Mutations at the interface between a minibinder and a sigma-70 family protein

The target was a sigma-70 family RNA polymerase sigma factor from Paenibacillaceae, or possibly a single domain of it, and the starting design was a helical minibinder of 93 residues.

Target sequence: MNETAFDEPLFASLKPGLTSFCYRMLGSMDDADDAVQETSIRVWQSWSTFRQDSSFKTWVYRIASNLCLDKLRQSKRRALPVDLFVPAVAIVE

Starting design: MLENLEKRVKEVEKGGKEKMAELLEKVDENFDEKVDEMFNLVDKNVGNGDIKEKAEFIKEKLKDYSPEEQVLLAMIMAYAFVDDTDSFFDLLE

Modelled complex:
């Protein structure tokens, strides 16, 4: 378990390359900015589970890669633009 | 066969989000697991290597994947493990 404080300066140093990566994966700067921001949130949330077995850069890009792939899959479901609005109360009883 | 991999990567990048999403439709549904496995293999085997060592290892492992998977994996590994991505892609040929 990682008990150190989140290394924000180290993450900030990765942002330019991360933005470039996300832009090349997603094809738009708006989508890339969203992906980088979401990556930072997931990195922060998962900081305690980072085992330091790999470099921080590698770990961050693993998170970003999975996120970009998810975003690409979401974009091909344009026929349901309100998927994120699916109500939790639509359950079968 | 990794023939023309750099050219294929650049063509996919040039096509933007629609081309990238189209490519992702053609890969195996377990592709996310393949990405995670490649991260593990590269990090363990050449994580501390120079750009040539990383390119040689990744080039060999990419032979196990479909042409579509090779493009996506090559992009992801370049950004995750290498600072000079242009030189990296030159070495993958």
């Amino acid at each position: 378990m990682n008990e150190t404080a989140f290394d924000e300066p180290l993450f900030a140093s990765l942002k330019p390359g991360l933005t470039s990566f996300c832009y090349r994966m997603l094809g738009s700067m708006d989508d890339a900015d969203d992906a980088v921001q979401e990556t930072s949130i997931r990195v922060w949330q998962s900081w305690s589970t980072f085992r330091q077995d790999s470099s921080f850069k590698t770990w961050v890009y693993r998170i970003a890669s999975n996120l970009c792939l998810d975003k690409l899959r979401q974009s091909k479901r344009r026929a349901l633009p309100v998927d994120l609005f699916v109500p939790a109360v639509a359950i079968v009883e | 066969m990794l023939e023309n991999l750099e050219k294929r990567v650049k063509e996919v990048e040039k096509g933007g989000k629609e081309k990238m999403a189209e490519l992702l439709e053609k890969v195996d549904e377990n592709f996310d697991e393949k990405v995670d496995e490649m991260f593990n293999l590269v990090d363990k085997n050449v994580g501390n290597g120079d750009i040539k060592e990383k390119a040689e290892f990744i080039k060999e492992k990419l032979k196990d994947y479909s042409p579509e998977e090779q493009v996506l994996l090559a992009m992801i590994m370049a950004y995750a493990f290498v600072d000079d991505t242009d030189s990296f892609f030159d070495l993958l040929e």

All structures and effects on binding described here were computational predictions, and none was measured.

The starting design met the target mainly through helices 2, 3 and 5. On helix 2, binder M20 lay against target M25 and L72, and binder L24 against target L69, L72 and R73. Helix 3 set F39 among target T58, Y61 and R62, while helix 5 brought I76 and Y79 onto target F21. Around these nonpolar contacts, binder E13, K17, D32, D36 and D83 formed salt bridges with target R24, D31, R73, R62 and K57, respectively. Each new design was made from, and compared with, the best one so far, termed the baseline.

1. The K17E variant's predicted grip on the target was about the same as before. In binder helix 2, lysine had rested on target L26 and S75 and paired with D31. Glutamate kept the L26 contact and hydrogen-bonded to S75, which may have offset the cost of placing a negative charge near D31. The mutation was not retained.

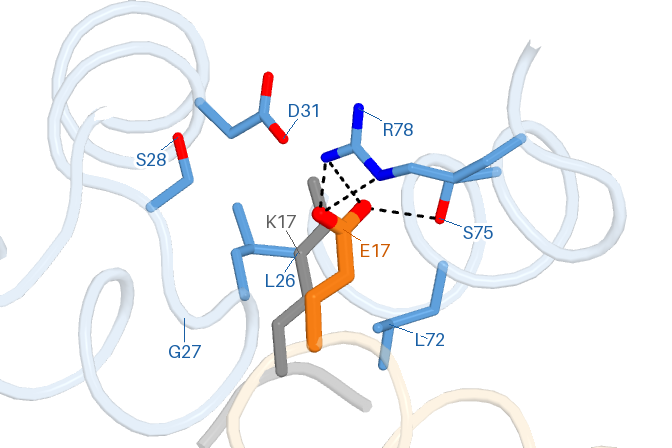
The K17E site, with the old side chain in gray, the new one in orange, and target residues including L26, D31 and S75 in blue. These views use one predicted model apiece and draw its polar contacts as dashes; the text counts only contacts that most of the models share.

2. With A21S, also in helix 2, the design matched the baseline in predicted binding. Alanine had only grazed target L72 and S75, and serine grazed L72 alone. The added hydroxyl apparently found little to do at so marginal a contact, and alanine was kept.

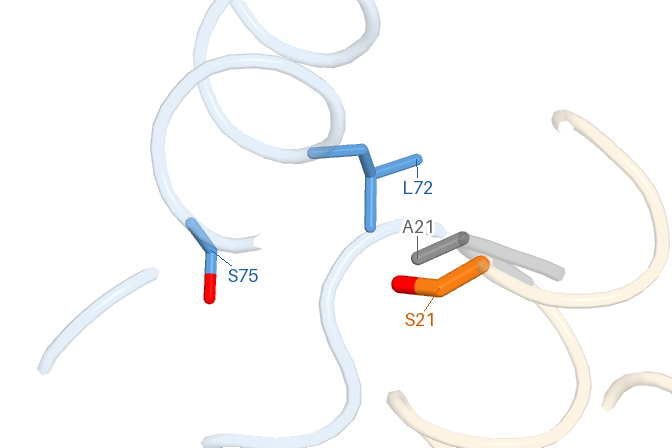
Binder mutation A21S beside target L72 and S75.

3. The computed verdict on E13I, in helix 1, was essentially unchanged binding. Isoleucine gave up the salt bridge to target R24 but still lay against that residue. Nonpolar contact with the long arginine side chain may have compensated for the charge pair. The baseline stood.

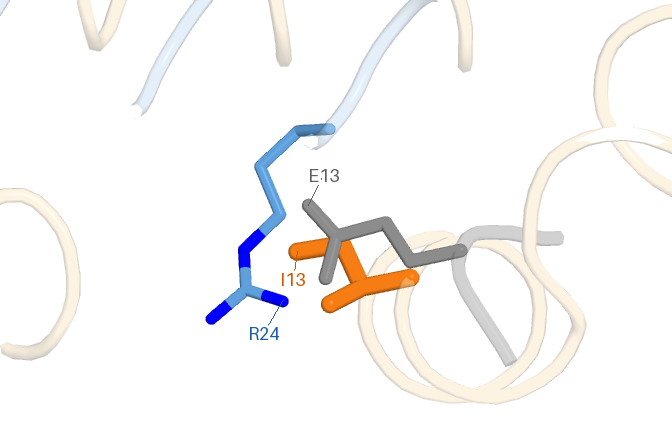
Binder mutation E13I beside target R24.

4. The D43L variant was predicted to hold the target about as tightly as before. Like aspartate, leucine at this helix 3 position leaned on target S54. Elsewhere, binder A80 gained a backbone hydrogen bond to target T58, while binder F39 lost contact with target Y61. These shifts may have balanced, and D43L was set aside.

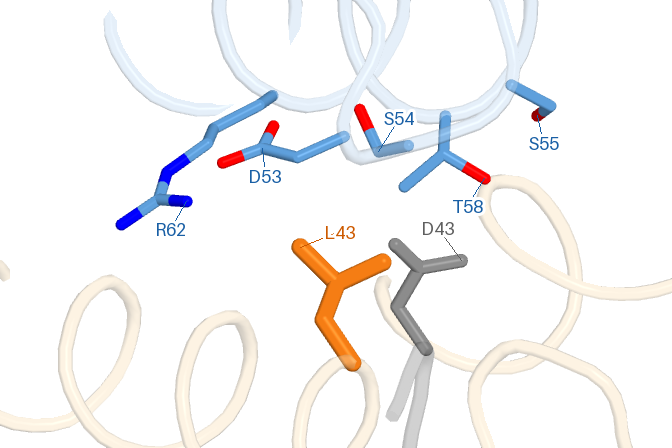
The D43L site with target D53, S54, S55, T58 and R62.

5. The design carrying Y79L outperformed the baseline in predicted binding. On helix 5, tyrosine had contacted target F21, R24 and Y61 and hydrogen-bonded to R24. Leucine gave up that bond and Y61, settling against F21, R24 and M25. The smaller aliphatic side chain may have fitted this largely nonpolar patch better and let helix 3 seat differently: binder D36 gained a hydrogen bond to target N66, binder D43 bonded to the backbone of target S55, and binder F39 reached target S65. Although binder L24, M75 and I76 each lost some packing, Y79L became part of the baseline.

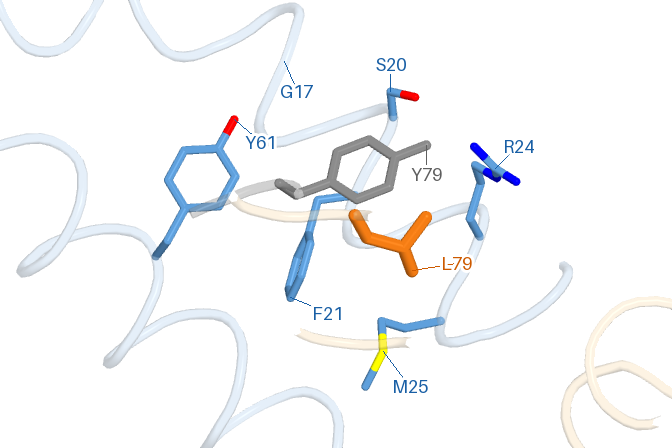
The Y79L site amid target residues including F21, R24, M25 and Y61.

6. The verdict on K17E, now made alongside L79, was no appreciable change in predicted binding. Glutamate lost the salt bridge to target D31 but stayed against L26 and also reached L72. Since charge reversal was tolerated in both backgrounds, that bridge probably contributed little. Lysine remained in the baseline.

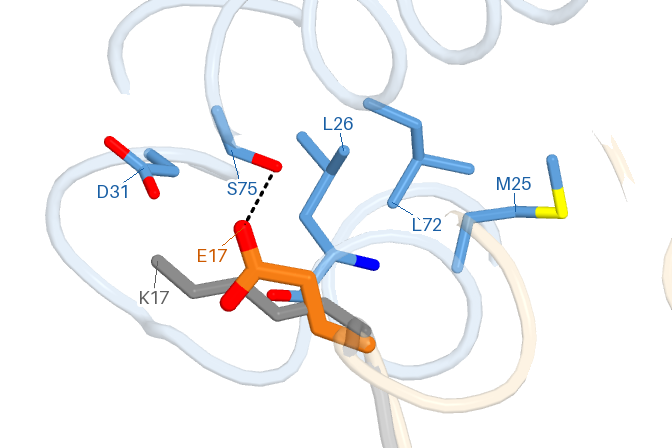
K17E in the L79 background, with target residues including L26, D31 and L72.

7. The modelled grip of the F39M variant was neither clearly tighter nor looser. Phenylalanine in helix 3 had spanned target T58, Y61, R62 and S65, whereas methionine touched only Y61 and R62. Binder L24 also regained contact with target R73. A flexible hydrophobic side chain seemed an adequate substitute for the ring, but it was not adopted.

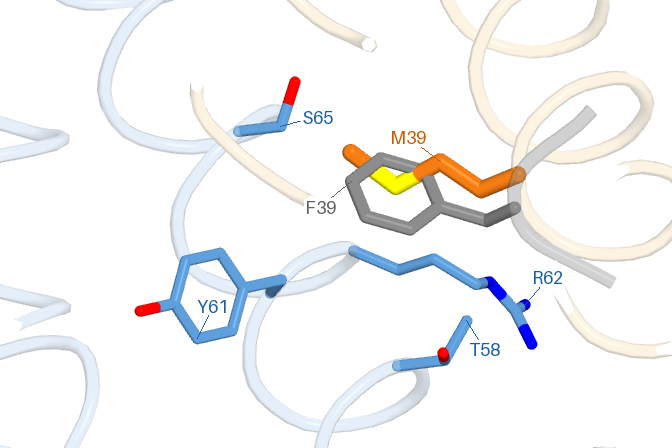
The F39M site with target T58, Y61, R62 and S65.

8. With F81M, in helix 5, the design fell below the baseline in predicted binding and was dropped. Phenylalanine had only brushed target T58, and methionine made no lasting contact with the target. So small a difference at the interface did not explain the loss; the ring may instead have supported the binder's own fold.

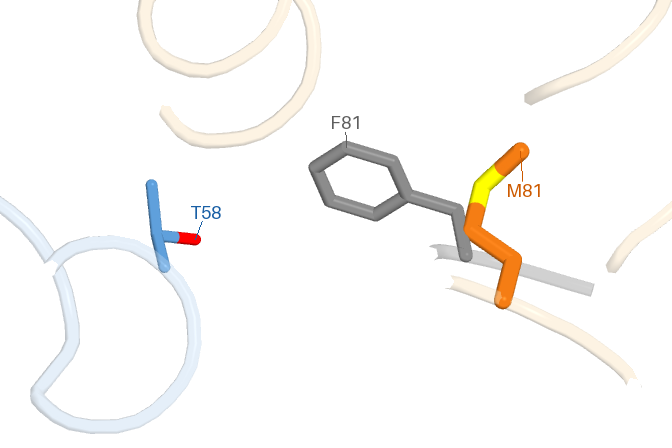
Binder mutation F81M near target T58.

9. For E25D, the computed verdict was binding much as before. The shorter acid on helix 2 stayed against target K76 and formed a salt bridge with it. Charge pairs exposed to water often yield little net energy, which may be why no benefit appeared. Glutamate was kept.

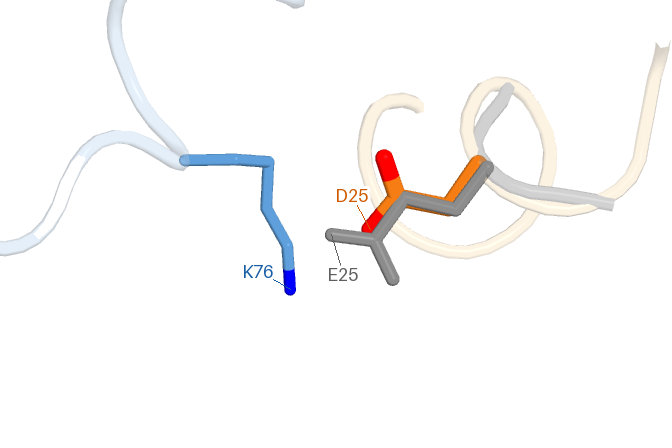
Binder mutation E25D beside target K76.

10. The variant combining E25S, D43K and F81M had a far looser predicted grip and was discarded. In the baseline, binder D43 had hydrogen-bonded to target S55 and T58. Lysine lost those bonds and paired with target D53, while coming close to the positive charge of target R62. Binder S25 scarcely reached target K76, binder M81 only skimmed target K57, and binder F39 and I76 lost their respective contacts with target Y61 and F21. Disruption around position 43 plausibly contributed, but F81M had been unfavorable alone, and the loss could not be assigned to one mutation.

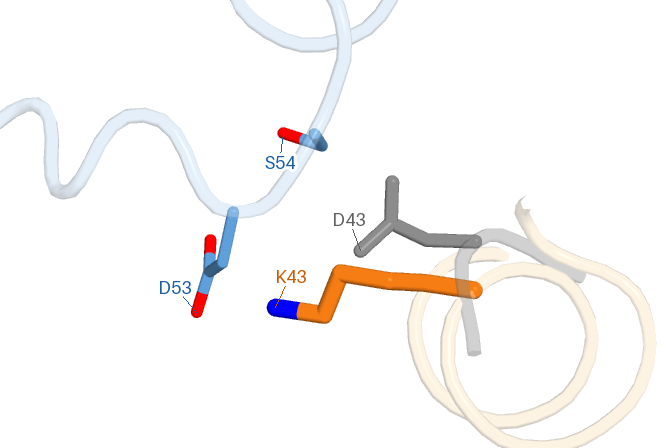
D43K near target D53 and S54, with the old binder superimposed on the new pose.

11. The M20N design underperformed the baseline in predicted binding. Methionine on helix 2 had bridged the nonpolar side chains of target M25 and L72. Asparagine kept L72 and hydrogen-bonded to the M25 backbone, but no longer packed against M25. A short polar group probably covered this patch too poorly for the new bond to compensate, and M20N was rejected.

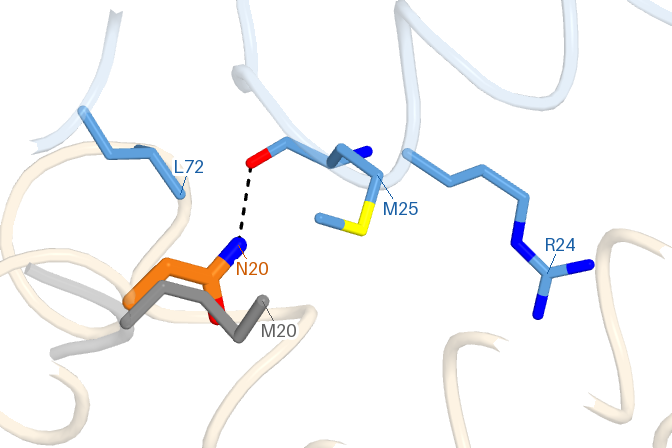
The M20N site with target R24, M25 and L72.

12. The verdict on M20K, L23V and I58V together was improved predicted binding. Lysine preserved the packing against target M25 and L72 and added a hydrogen bond to the backbone of target R24. Unlike asparagine, it offered a long hydrocarbon stem that could plausibly stand in for methionine. Binder L24 also picked up target R73, and binder M75 reached target M25. Positions 23 (helix 2) and 58 (helix 4) had no persistent target contact before or after, but could have altered the binder's internal packing, so K20 could not be given sole credit. All three mutations entered the baseline.

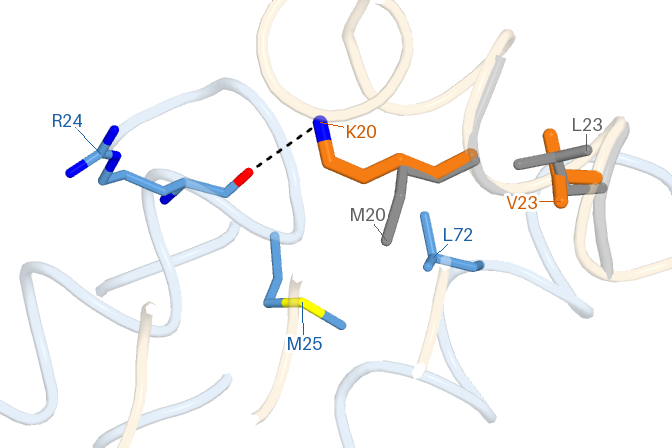
Binder mutations M20K and L23V with target R24, M25 and L72.

13. On this baseline, the F39M variant's expected grip was again about the same. Methionine retained target Y61 and R62 while giving up T58 and S65, suggesting that the latter contacts were dispensable. Binder N40 gained packing against target R62, and binder A80 lost it against target F21. Phenylalanine stayed.

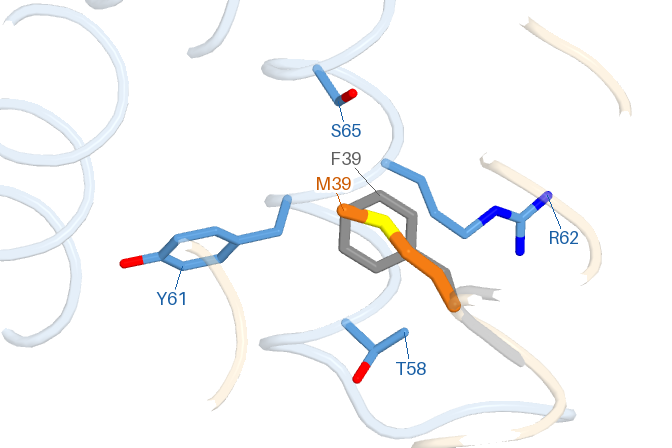
F39M in the K20 background, with target T58, Y61, R62 and S65.

14. The combination of E13Q, A21G and F39Y trailed the baseline in predicted binding. Glutamine replaced the salt bridge to target R24 with a hydrogen bond to its backbone, and glycine lost alanine's contact with target L72. Tyrosine kept the ring's contacts and added a hydrogen bond to target S65. Binder D36, A80 and T85 also lost interactions with target R62, F21 and R24, respectively. Glycine may have destabilized helix 2, or the tyrosine hydroxyl may have crowded its site, but the effects were not separated. None of the mutations was kept.

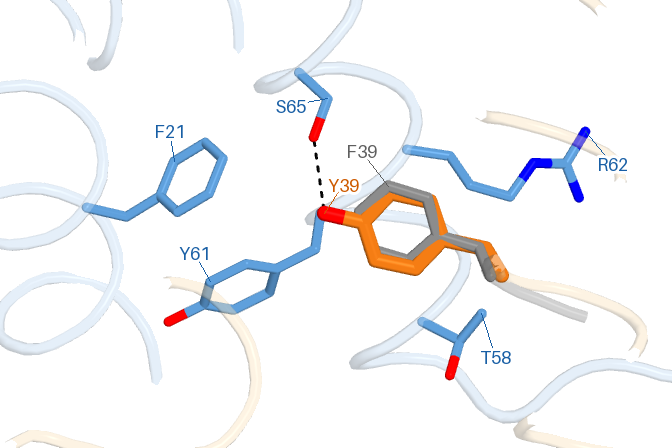
The F39Y site with target F21, T58, Y61, R62 and S65.

15. For E3K, A78G and D83P, the modelled verdict was little change in binding. Binder positions 3, in a loop, and 78, in helix 5, remained without stable target contacts. Loop residue D83 had also lacked them in the baseline, whereas proline lay against target G17, S20 and F21 and made a backbone hydrogen bond to R24. Target R24 gained a salt bridge with binder D86 but lost its hydrogen bond with binder T85. The added contacts brought no evident net advantage, and the baseline stood.

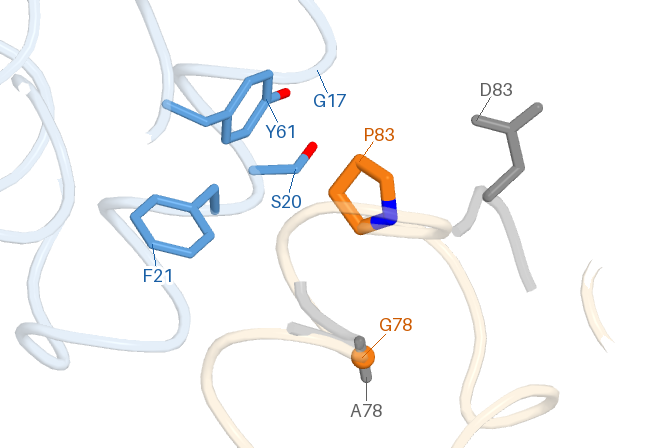
D83P and A78G near target G17, S20, F21 and Y61, with the old binder superimposed on the new pose.

16. The D32L variant's predicted grip was looser than before. Aspartate in helix 3 had formed a salt bridge with target R73, despite lying near the acidic D70. Leucine instead rested on target N66 and L69, while R73 hydrogen-bonded to the backbone of binder D28 and E29. The charge pair was apparently worth more than these replacements, and aspartate was retained.

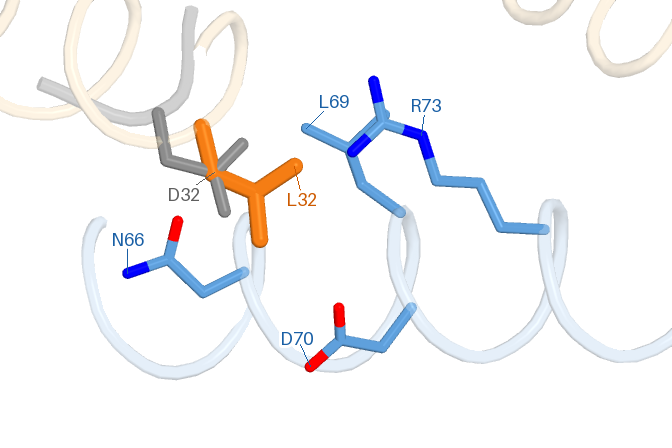
The D32L site with target N66, L69, D70 and R73.

17. The L24N design underperformed the baseline in computed binding and was not adopted. Leucine on helix 2 had nestled against target L69, L72 and R73, and asparagine exchanged that packing for a hydrogen bond to the L69 backbone. As at position 20, a small amide seemed a poor replacement for hydrophobic coverage.

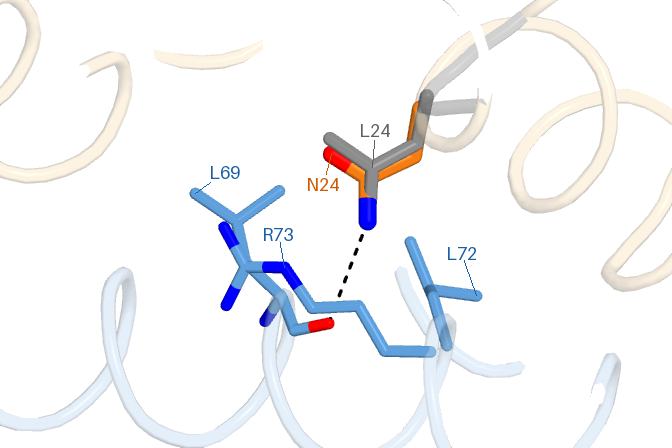
The L24N site with target L69, L72 and R73.

The best design overall was design 12, which carried M20K, L23V, I58V and Y79L. Its predicted binding was far better than that of the starting design, and its interface was modelled with confidence.

Final design: MLENLEKRVKEVEKGGKEKKAEVLEKVDENFDEKVDEMFNLVDKNVGNGDIKEKAEFVKEKLKDYSPEEQVLLAMIMALAFVDDTDSFFDLLE

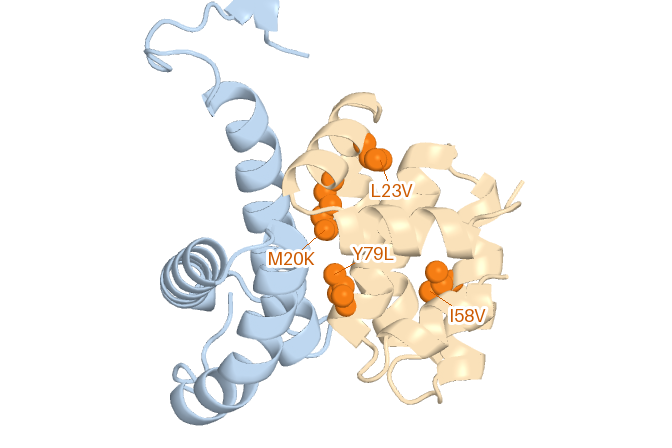
The final complex, with the target in pale blue, the binder in pale orange, and side chains that differ from the start as orange spheres.

Taken together, the predictions favored a binder that covered the nonpolar surface formed by target F21, M25, Y61, L69 and L72. On the binder, leucine was preferred to tyrosine at position 79 and to asparagine at 24, with F31, M75, I76 and A80 supplying further packing. Position 20 suited a long side chain, either methionine or, in the company of V23 and V58, lysine. Position 39 accepted phenylalanine or methionine against target Y61 and R62.

Among the polar contacts, the predictions favored aspartate at binder position 32, facing target R73. The best design also placed binder D36 against target R62 and N66, and binder D43 against target S55 and T58, although leucine had been tolerated at 43 in the starting background. Single mutations at binder positions 13, 17, 21 and 25 made little difference. The predictions argued against asparagine at 20 or 24, leucine at 32 and methionine at 81, and against the combinations containing D43K or F39Y. In particular, a new hydrogen bond did not appear to repay the loss of hydrophobic packing around target M25, L69 and L72.